Researcher: The target is the MsrB domain of chloroplastic peptide methionine sulfoxide reductase B1 from Oryza sativa subsp. japonica.

Its sequence is: DEEWRKRLTKDQYYITRQKGTERAFTGEYWNTKTPGIYHCVCCDTPLFESSTKFDSGTGWPSYYQPIGDNVKCKLDMSIIFMPRTEVLCAVCDAHLGHVFDDGPRPTGKRYCINSASLKLKKT

The starting minibinder is: SPENKLSQRDMRAIYRFFRRNGKKLERLMKEEGEEAKKELKRLHKKLFKDESRSNFIEVLELLRRIAVKHGEKDVVKSIDELIRFLRSQ

Predicted starting complex, target first:
Amino acid sequence: DEEWRKRLTKDQYYITRQKGTERAFTGEYWNTKTPGIYHCVCCDTPLFESSTKFDSGTGWPSYYQPIGDNVKCKLDMSIIFMPRTEVLCAVCDAHLGHVFDDGPRPTGKRYCINSASLKLKKT
Amino acid sequence: SPENKLSQRDMRAIYRFFRRNGKKLERLMKEEGEEAKKELKRLHKKLFKDESRSNFIEVLELLRRIAVKHGEKDVVKSIDELIRFLRSQ
């Protein structure tokens, strides 16, 4: 954990290691359309392909499907009266964001991800 | 222990409970004094550190007391059913 503090910016650490949330419409990737693969900012695991990215209108980058099994989910009771499903990097447990069931076809899922948890590697 | 850890079945029941009751419970808690809000914060922090059935039931017991105080009989019944479900696991 001390290594993460040294390797990550203050915002990246806050988001990925302390389960923070960036403000809507302030992150690097919320309106990005550049082709590529979004990697975990902590461990460099490929997480989302740009082809699964869609405009959700929420102000956060949104994807309908992760790459393989490279994310995992758990209960998030940080807002006690509105539990959500937290999305984490399967390799390093970085907090990425949340997933909802109001997404588009083919999956019906909306992975609502913090830009600060991601690094786009352009194709 | 594995038997005290919240399972996927537990989480689905919890999600359904809060979809049905969450807004009302939030409203009731906003009307409570600082002691109840402080206790909810304490229990919530405990649950965050250890996502177990027993810690979650402690949260439900506080919410039950609040619901009783406000005469929310349907909410109380829903809480009791969820507690019973979680304890049966």
């Amino acid at each position: 954990d001390e290594e993460w503090r040294k390797r990550l910016t203050k915002d990246q650490y806050y988001i990925t290691r302390q389960k923070g949330t960036e403000r809507a419409f302030t992150g690097e990737y919320w309106n990005t359309k550049t082709p590529g693969i979004y990697h975990c900012v902590c461990c460099d695991t490929p997480l989302f392909e740009s082809s699964t990215k869609f405009d959700s209108g929420t102000g956060w980058p949104s994807y309908y499907q992760p790459i393989g099994d490279n994310v995992k989910c758990k209960l998030d009771m940080s807002i006690i009266f509105m539990p959500r499903t937290e999305v984490l990097c399967a390799v390093c447990d970085a907090h990425l964001g949340h997933v909802f069931d109001d997404g588009p076809r083919p999956t019906g899922k909306r992975y609502c991800i913090n830009s600060a948890s991601l690094k786009l590697k352009k194709t | 222990s594995p038997e005290n850890k919240l399972s996927q079945r537990d989480m689905r029941a919890i999600y359904r409970f809060f979809r049905r009751n969450g807004k009302k419970l939030e409203r009731l808690m906003k009307e409570e004094g600082e002691e109840a809000k402080k206790e909810l914060k304490r229990l919530h922090k405990k649950l965050f550190k250890d996502e177990s059935r027993s810690n979650f039931i402690e949260v439900l017991e506080l919410l039950r007391r609040i619901a009783v105080k406000h005469g929310e009989k349907d909410v109380v019944k829903s809480i009791d059913e969820l507690i019973r479900f979680l304890r049966s696991q």

Modeller: The structures here are computed rather than measured, so every effect on binding is a prediction.

Researcher: What does G22W+L40S+E51W do to the starting binder?

Modeller: It scores just as poorly as the start. The mutations put tryptophans in helix 1 and a loop, and trade a helix 2 leucine for a small polar serine. Neither version has a reliable placement on the target, so the start remains the working design.

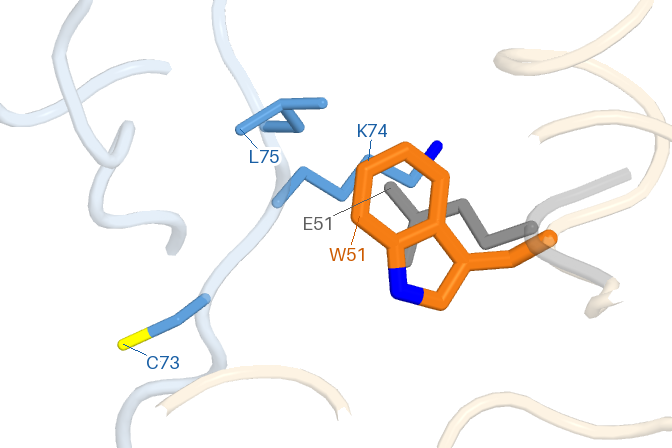
Binder mutation E51W, with the old side chain gray, the new one orange, and target residues Cys73, Lys74 and Leu75 blue. Dashes in these pictures mark polar contacts in a single prediction; the text follows the consensus of the predictions, so the two can differ.

Researcher: How about M11V, in helix 1?

Modeller: The prediction is no better. A short, branched valine replaces the flexible methionine, and the binder's position stays uncertain.

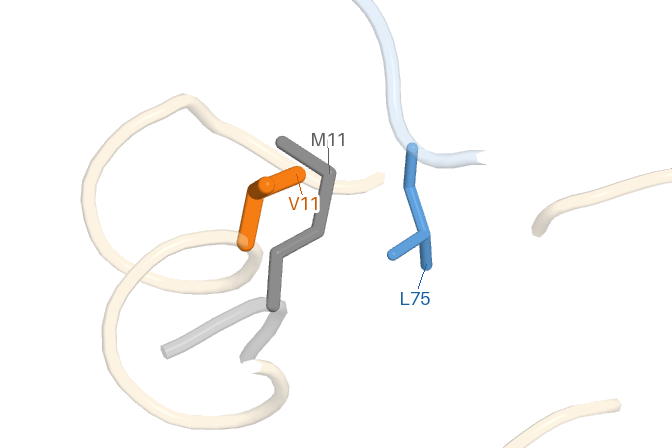
M11V shown with the target's Leu75.

Researcher: And V59F, in helix 3?

Modeller: It ties with the working design in silico. Phenylalanine offers more hydrophobic surface than valine, but no dependable binding mode emerges.

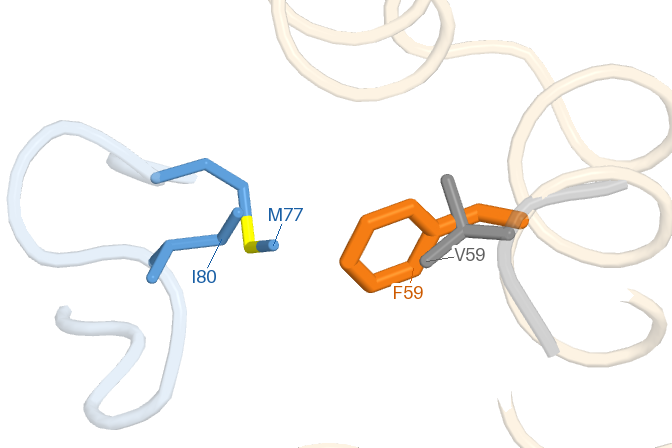
V59F shown with the target's Met77 and Ile80.

Researcher: What happens with L25I?

Modeller: This design scores equally poorly. Moving the branch point of a helix 1 side chain changes its chemistry little, and the complex remains unresolved.

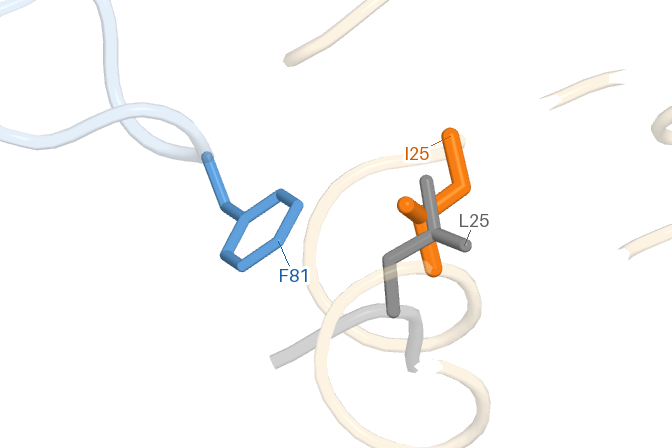
L25I shown with the target's Phe81.

Researcher: What about F18L+E26L+E51I?

Modeller: It comes out level with the start. Helix 1 loses an aromatic ring, and glutamates in that helix and a loop become hydrophobic, without giving the binder a clear place to sit.

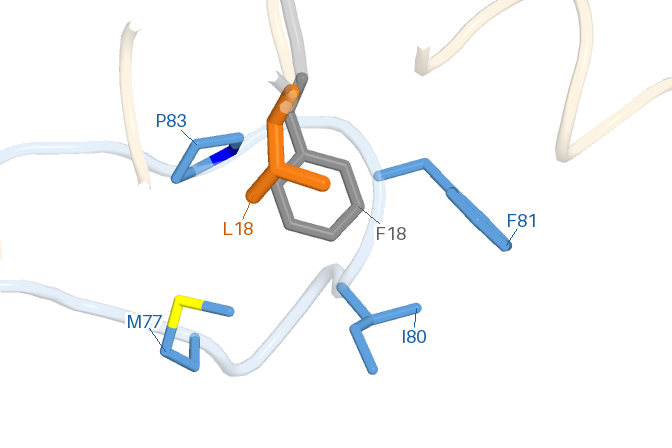
F18L shown with the target's Met77, Ile80, Phe81 and Pro83.

Researcher: How does M11Y+E26G+H44W fare?

Modeller: No gain is predicted. Helices 1 and 2 receive large aromatics, and helix 1 also takes a glycine, which generally makes a helix less stable. The placement is too doubtful to read contacts from.

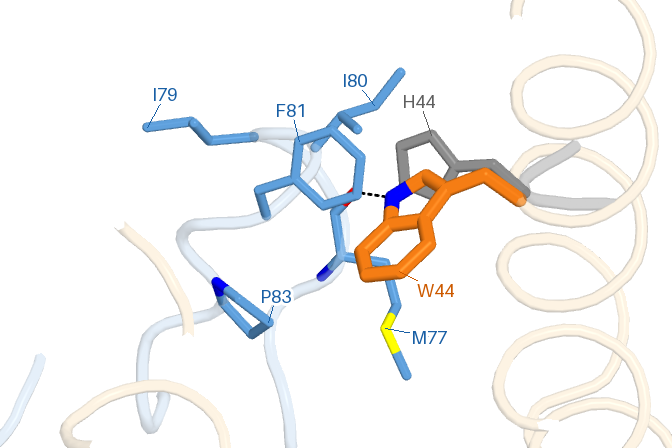
H44W shown with the target's Met77, Ile79, Ile80, Phe81 and Pro83.

Researcher: What does Y15W do?

Modeller: It scores as low as the working design. Enlarging this helix 1 aromatic leaves the binder without a convincing orientation.

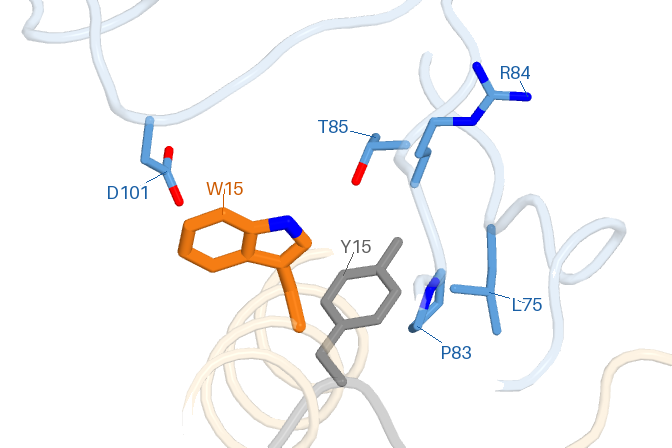
Y15W shown with the target's Leu75, Pro83, Arg84, Thr85 and Asp101.

Researcher: And L63W?

Modeller: The result in silico is another tie. A bulky indole replaces leucine in helix 3, and there is still no trustworthy interface.

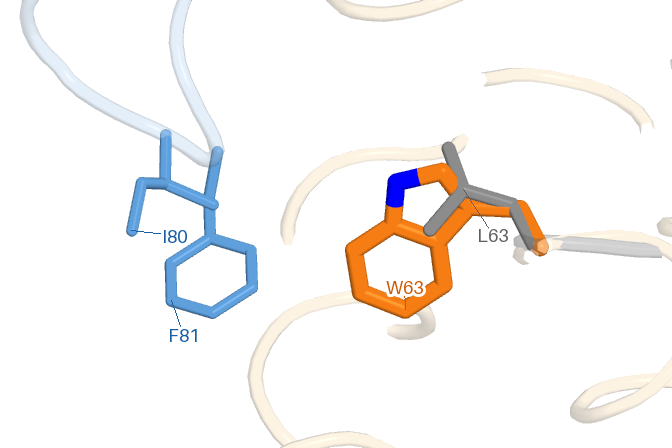
L63W shown with the target's Ile80 and Phe81.

Researcher: What comes of Y15T+G22L+H44W?

Modeller: It is neither ahead nor behind in the prediction. Binder position 15 shrinks while 22 and 44 grow, and the docking stays ambiguous. None of the mutations so far is carried forward.

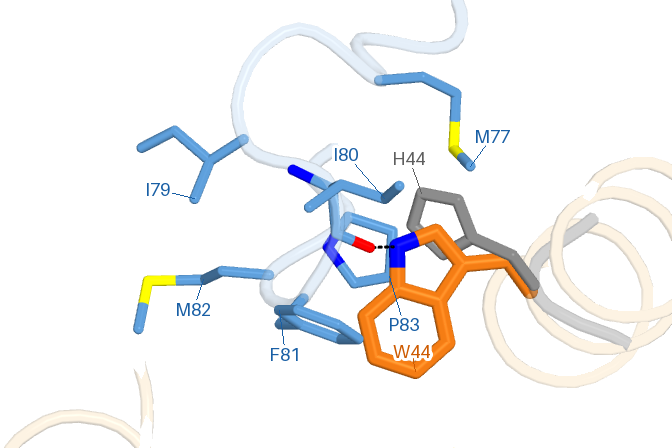
H44W shown with the target's Met77 and Ile79 through Pro83.

Researcher: What about H44R+E51N+I66V?

Modeller: It outperforms the start in silico and becomes the working design, now with a defined position on the target. In helix 2, the binder's Arg44 hydrogen-bonds to the backbone of target loop residues Met77 and Ser78 and rests against Ile80. The binder's loop residue Asn51 lies against Lys74 and Leu75 on a target strand and hydrogen-bonds to the Leu75 backbone.

Both the guanidinium and the amide are good partners for exposed backbone groups. Val66, in the binder's helix 3, makes no lasting contact with the target. Since the mutations arrive together, this design cannot divide the credit among them.

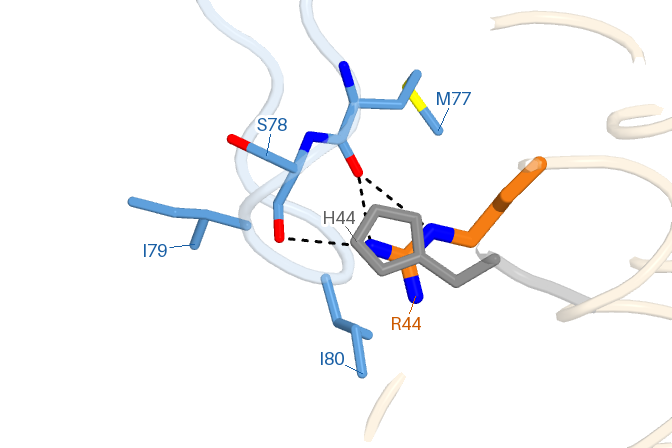
H44R shown with the target's Met77, Ser78, Ile79 and Ile80.

Researcher: How does V59M compare with that?

Modeller: It scores slightly above the working design and is kept. The binder's Val59 has no consistent contact, whereas the longer methionine reaches from helix 3 to the target's Ile80, which plausibly adds useful hydrophobic packing. Elsewhere, the binder's Arg12 no longer sits near the like-charged target Lys109, but its Arg44 loses the hydrogen bond to target Met77.

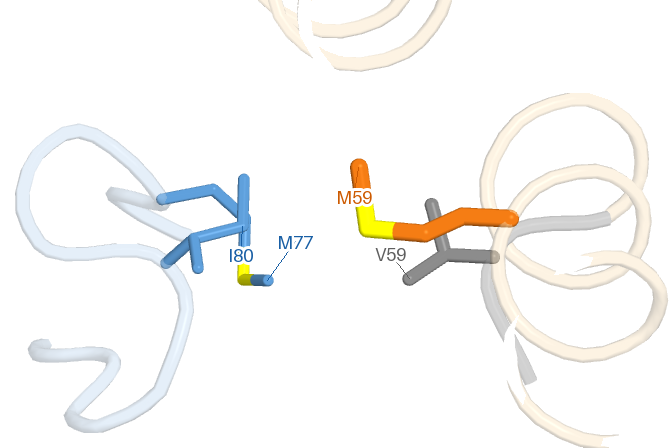
V59M shown with the target's Met77 and Ile80.

Researcher: What is the effect of Y15V?

Modeller: It is expected to enhance affinity greatly, and it joins the working design. The binder's Tyr15 only grazes target Pro83, while valine settles against Arg84 on a target strand. Along helix 1, Gln8 gains packing with target Cys73 and Arg12 with target Asp101, although Phe18 loses target Met77.

A reasonable inference is that a compact side chain lets helix 1 fit more closely. Small size alone seems insufficient, since threonine here does not help in the earlier combination, which lacks a defined interface.

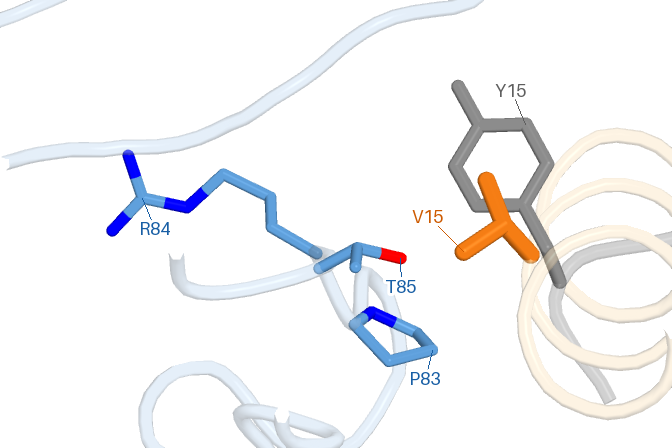
Y15V shown with the target's Pro83, Arg84 and Thr85.

Researcher: And R44V?

Modeller: It comes out far behind in the prediction, so the binder keeps Arg44. Arginine hydrogen-bonds to the backbone of target Met77 and Ser78 in the working design, and packs against Ser78 and Ile80. With valine, the whole binder loses its reliable placement. Valine has neither the reach nor the side-chain donors, which suggests that the grip on this loop anchors the complex.

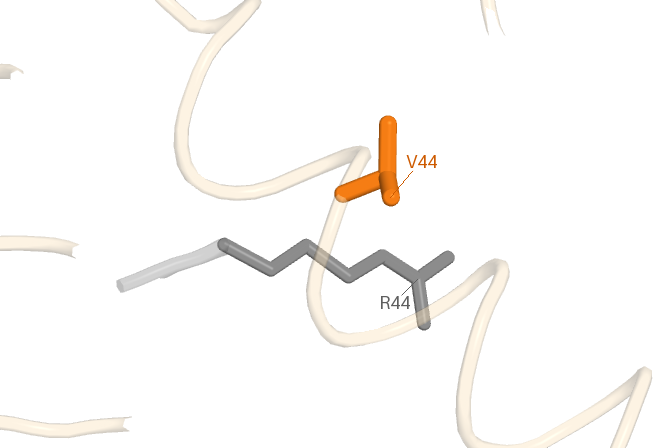
R44V on the binder, with no target residue near enough to draw.

Researcher: What does F48G do, in helix 2?

Modeller: It scores slightly above the working design and is carried forward. Phenylalanine and glycine alike only brush the target's Lys74, so the direct contact does not explain the gain. The binder's Arg44 and Leu47 both pick up packing with target Met77, perhaps because removing the ring lets the helix adjust.

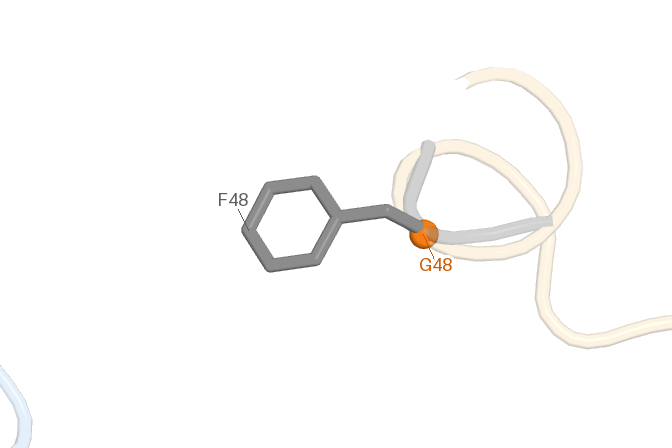
F48G on the binder, with no target residue near enough to draw.

Researcher: How about Q8M+L47V+E61K?

Modeller: This design comes out ahead in the prediction, and all three mutations are adopted. In helix 1, Met8 keeps the contact that glutamine has with target Cys73 and extends to Thr85. In helix 2, Leu47 lies against target Met77, whereas Val47 only skims Leu75 and Met77. Position 61, in helix 3, has no steady contact with either charge. The broader nonpolar packing of Met8 is a plausible contributor, but no design isolates it.

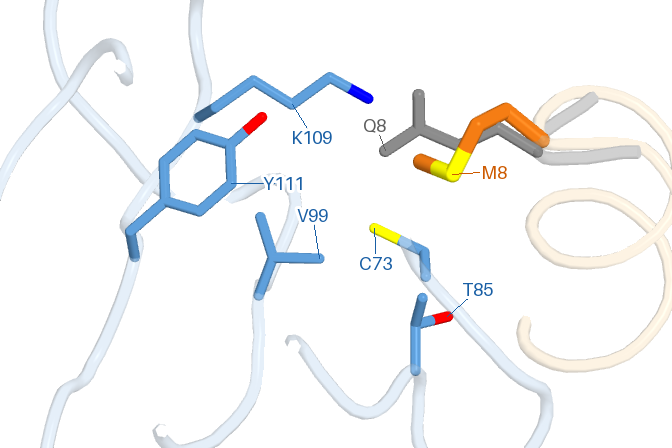
Q8M shown with the target's Cys73, Thr85, Val99, Lys109 and Tyr111.

Researcher: What happens with E31K?

Modeller: Predicted affinity is about the same, and the working design stays as it is. Neither residue at this helix 1 position engages the target consistently. The salt bridge to target Asp101 passes from the binder's Arg12 to its Arg16, which may be an even exchange.

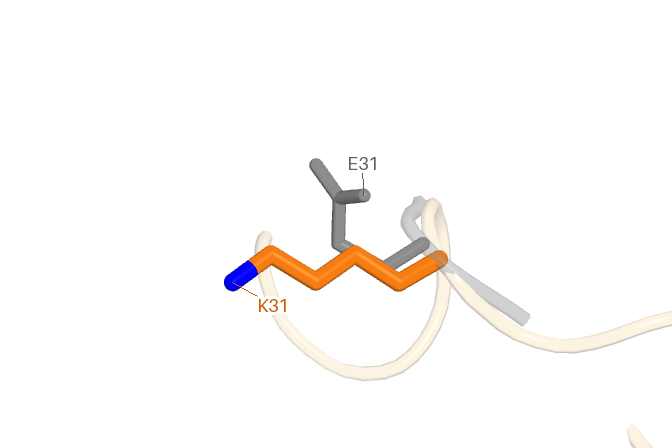
E31K on the binder, with no target residue near enough to draw.

Researcher: And M11E+E26K+R44H?

Modeller: It underperforms by a wide margin in silico and is dropped. The binder's Met11 lies across target Cys73, Lys74 and Leu75. Glutamate hydrogen-bonds to the Leu75 backbone but packs only against that residue. Binder position 26 contacts target Phe81 as either glutamate or lysine. His44 keeps the packing with target Met77 and Ile80 and the bond to the Met77 backbone, but lacks the bond to Ser78.

The binder's Leu6 also loses target Leu75, and its Met8 loses Cys73 and Thr85, although its Met59 gains Ile80. A charge on this largely nonpolar patch may loosen the start of helix 1, but the effects of the mutations are entangled.

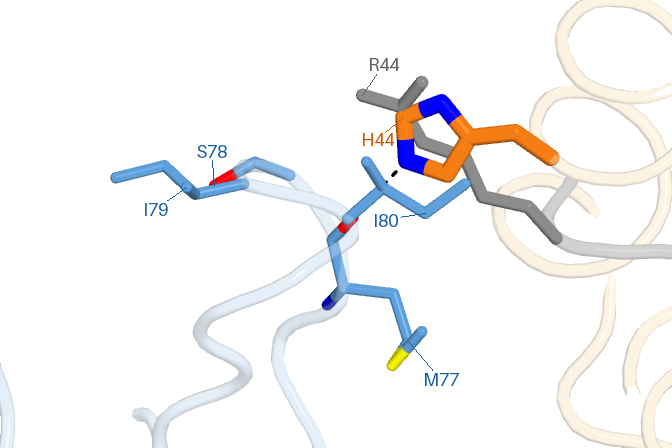
R44H shown with the target's Met77, Ser78, Ile79 and Ile80.

Researcher: What about M8L+V15W+G48Y?

Modeller: It scores below the working design and is not kept. The binder's Leu8 holds target Cys73 but misses Thr85, and Trp15 just touches target Pro83 in place of valine's packing against Arg84. Tyr48 does much more than glycine: it hydrogen-bonds to target Lys19 and Glu86, packs against them and Lys74, and bonds to Lys74 through its own backbone. The binder's Phe18 regains target Met77, while its Asn51 loses packing with Leu75.

New contacts therefore do not guarantee a better prediction. Renewed bulk at binder positions 15 and 48 may spoil the fit, in line with the single mutations there, though Leu8 could share the blame.

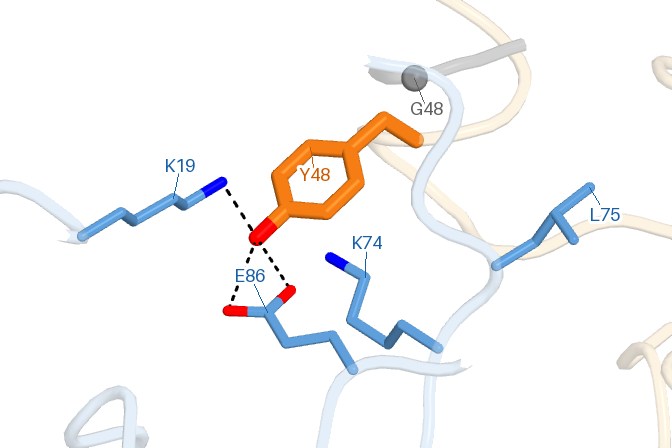
G48Y shown with the target's Lys19, Lys74, Leu75 and Glu86.

Researcher: What does R44H do alone?

Modeller: It is expected to reduce affinity, so arginine stays. Histidine again contacts target Met77 and Ile80 and bonds to the Met77 backbone, without the bond to Ser78. The binder's Met8 also loses target Thr85, and its Leu40 loses Phe81. Arginine's length and spread of donors probably span this loop better. The setback is smaller than with M11E+E26K+R44H, which implies that M11E, E26K or both add to the loss there.

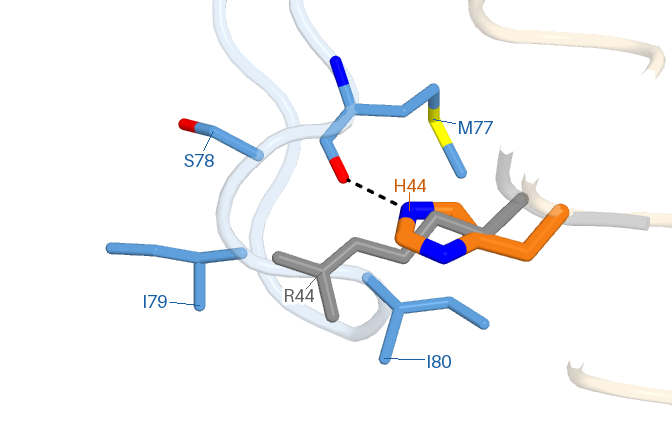
R44H shown with the target's Met77, Ser78, Ile79 and Ile80.

Researcher: Which design is best overall?

Modeller: It is the one carrying Q8M+Y15V+H44R+L47V+F48G+E51N+V59M+E61K+I66V. It scores far above the start, and its interface is predicted with confidence.

Its sequence is: SPENKLSMRDMRAIVRFFRRNGKKLERLMKEEGEEAKKELKRLRKKVGKDNSRSNFIEMLKLLRRVAVKHGEKDVVKSIDELIRFLRSQ

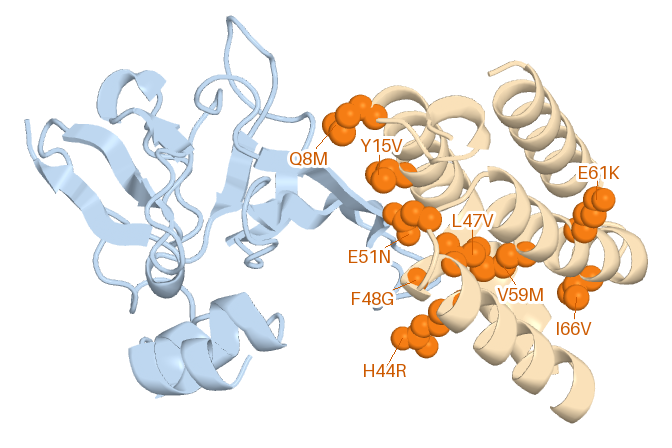
The whole final complex, with the target pale blue, the binder pale orange and the side chains that differ from the start as orange spheres.

Researcher: What does this target want from a binder?

Modeller: The predictions favor hydrophobic packing along the target's strands and loop from Cys73 to Thr85, together with hydrogen bonds to its backbone. The clearest preferences on the binder are arginine at 44, reaching the backbone of target Met77 and Ser78, and a compact valine at 15, against target Arg84. Methionine at 59, which ends up on target Met77, and glycine at 48 bring slight gains. Asn51, bonding to the target's Leu75 backbone, and Met8, on target Cys73 and Thr85, are supported only as parts of combinations.

Around these, the binder's Leu6, Met11, Ile14 and Phe56 cover target Leu75, while its Phe18, Leu25, Glu26, Met29 and Leu40 surround target Phe81. Its Arg12 pairs with target Asp101, though close to the like-charged Lys109. These roles rest mainly on the modelled contacts.

The predictions argue against valine or histidine at binder position 44 and large aromatics at 15. More tentatively, they also disfavor a ring at 48 and a negative charge at 11.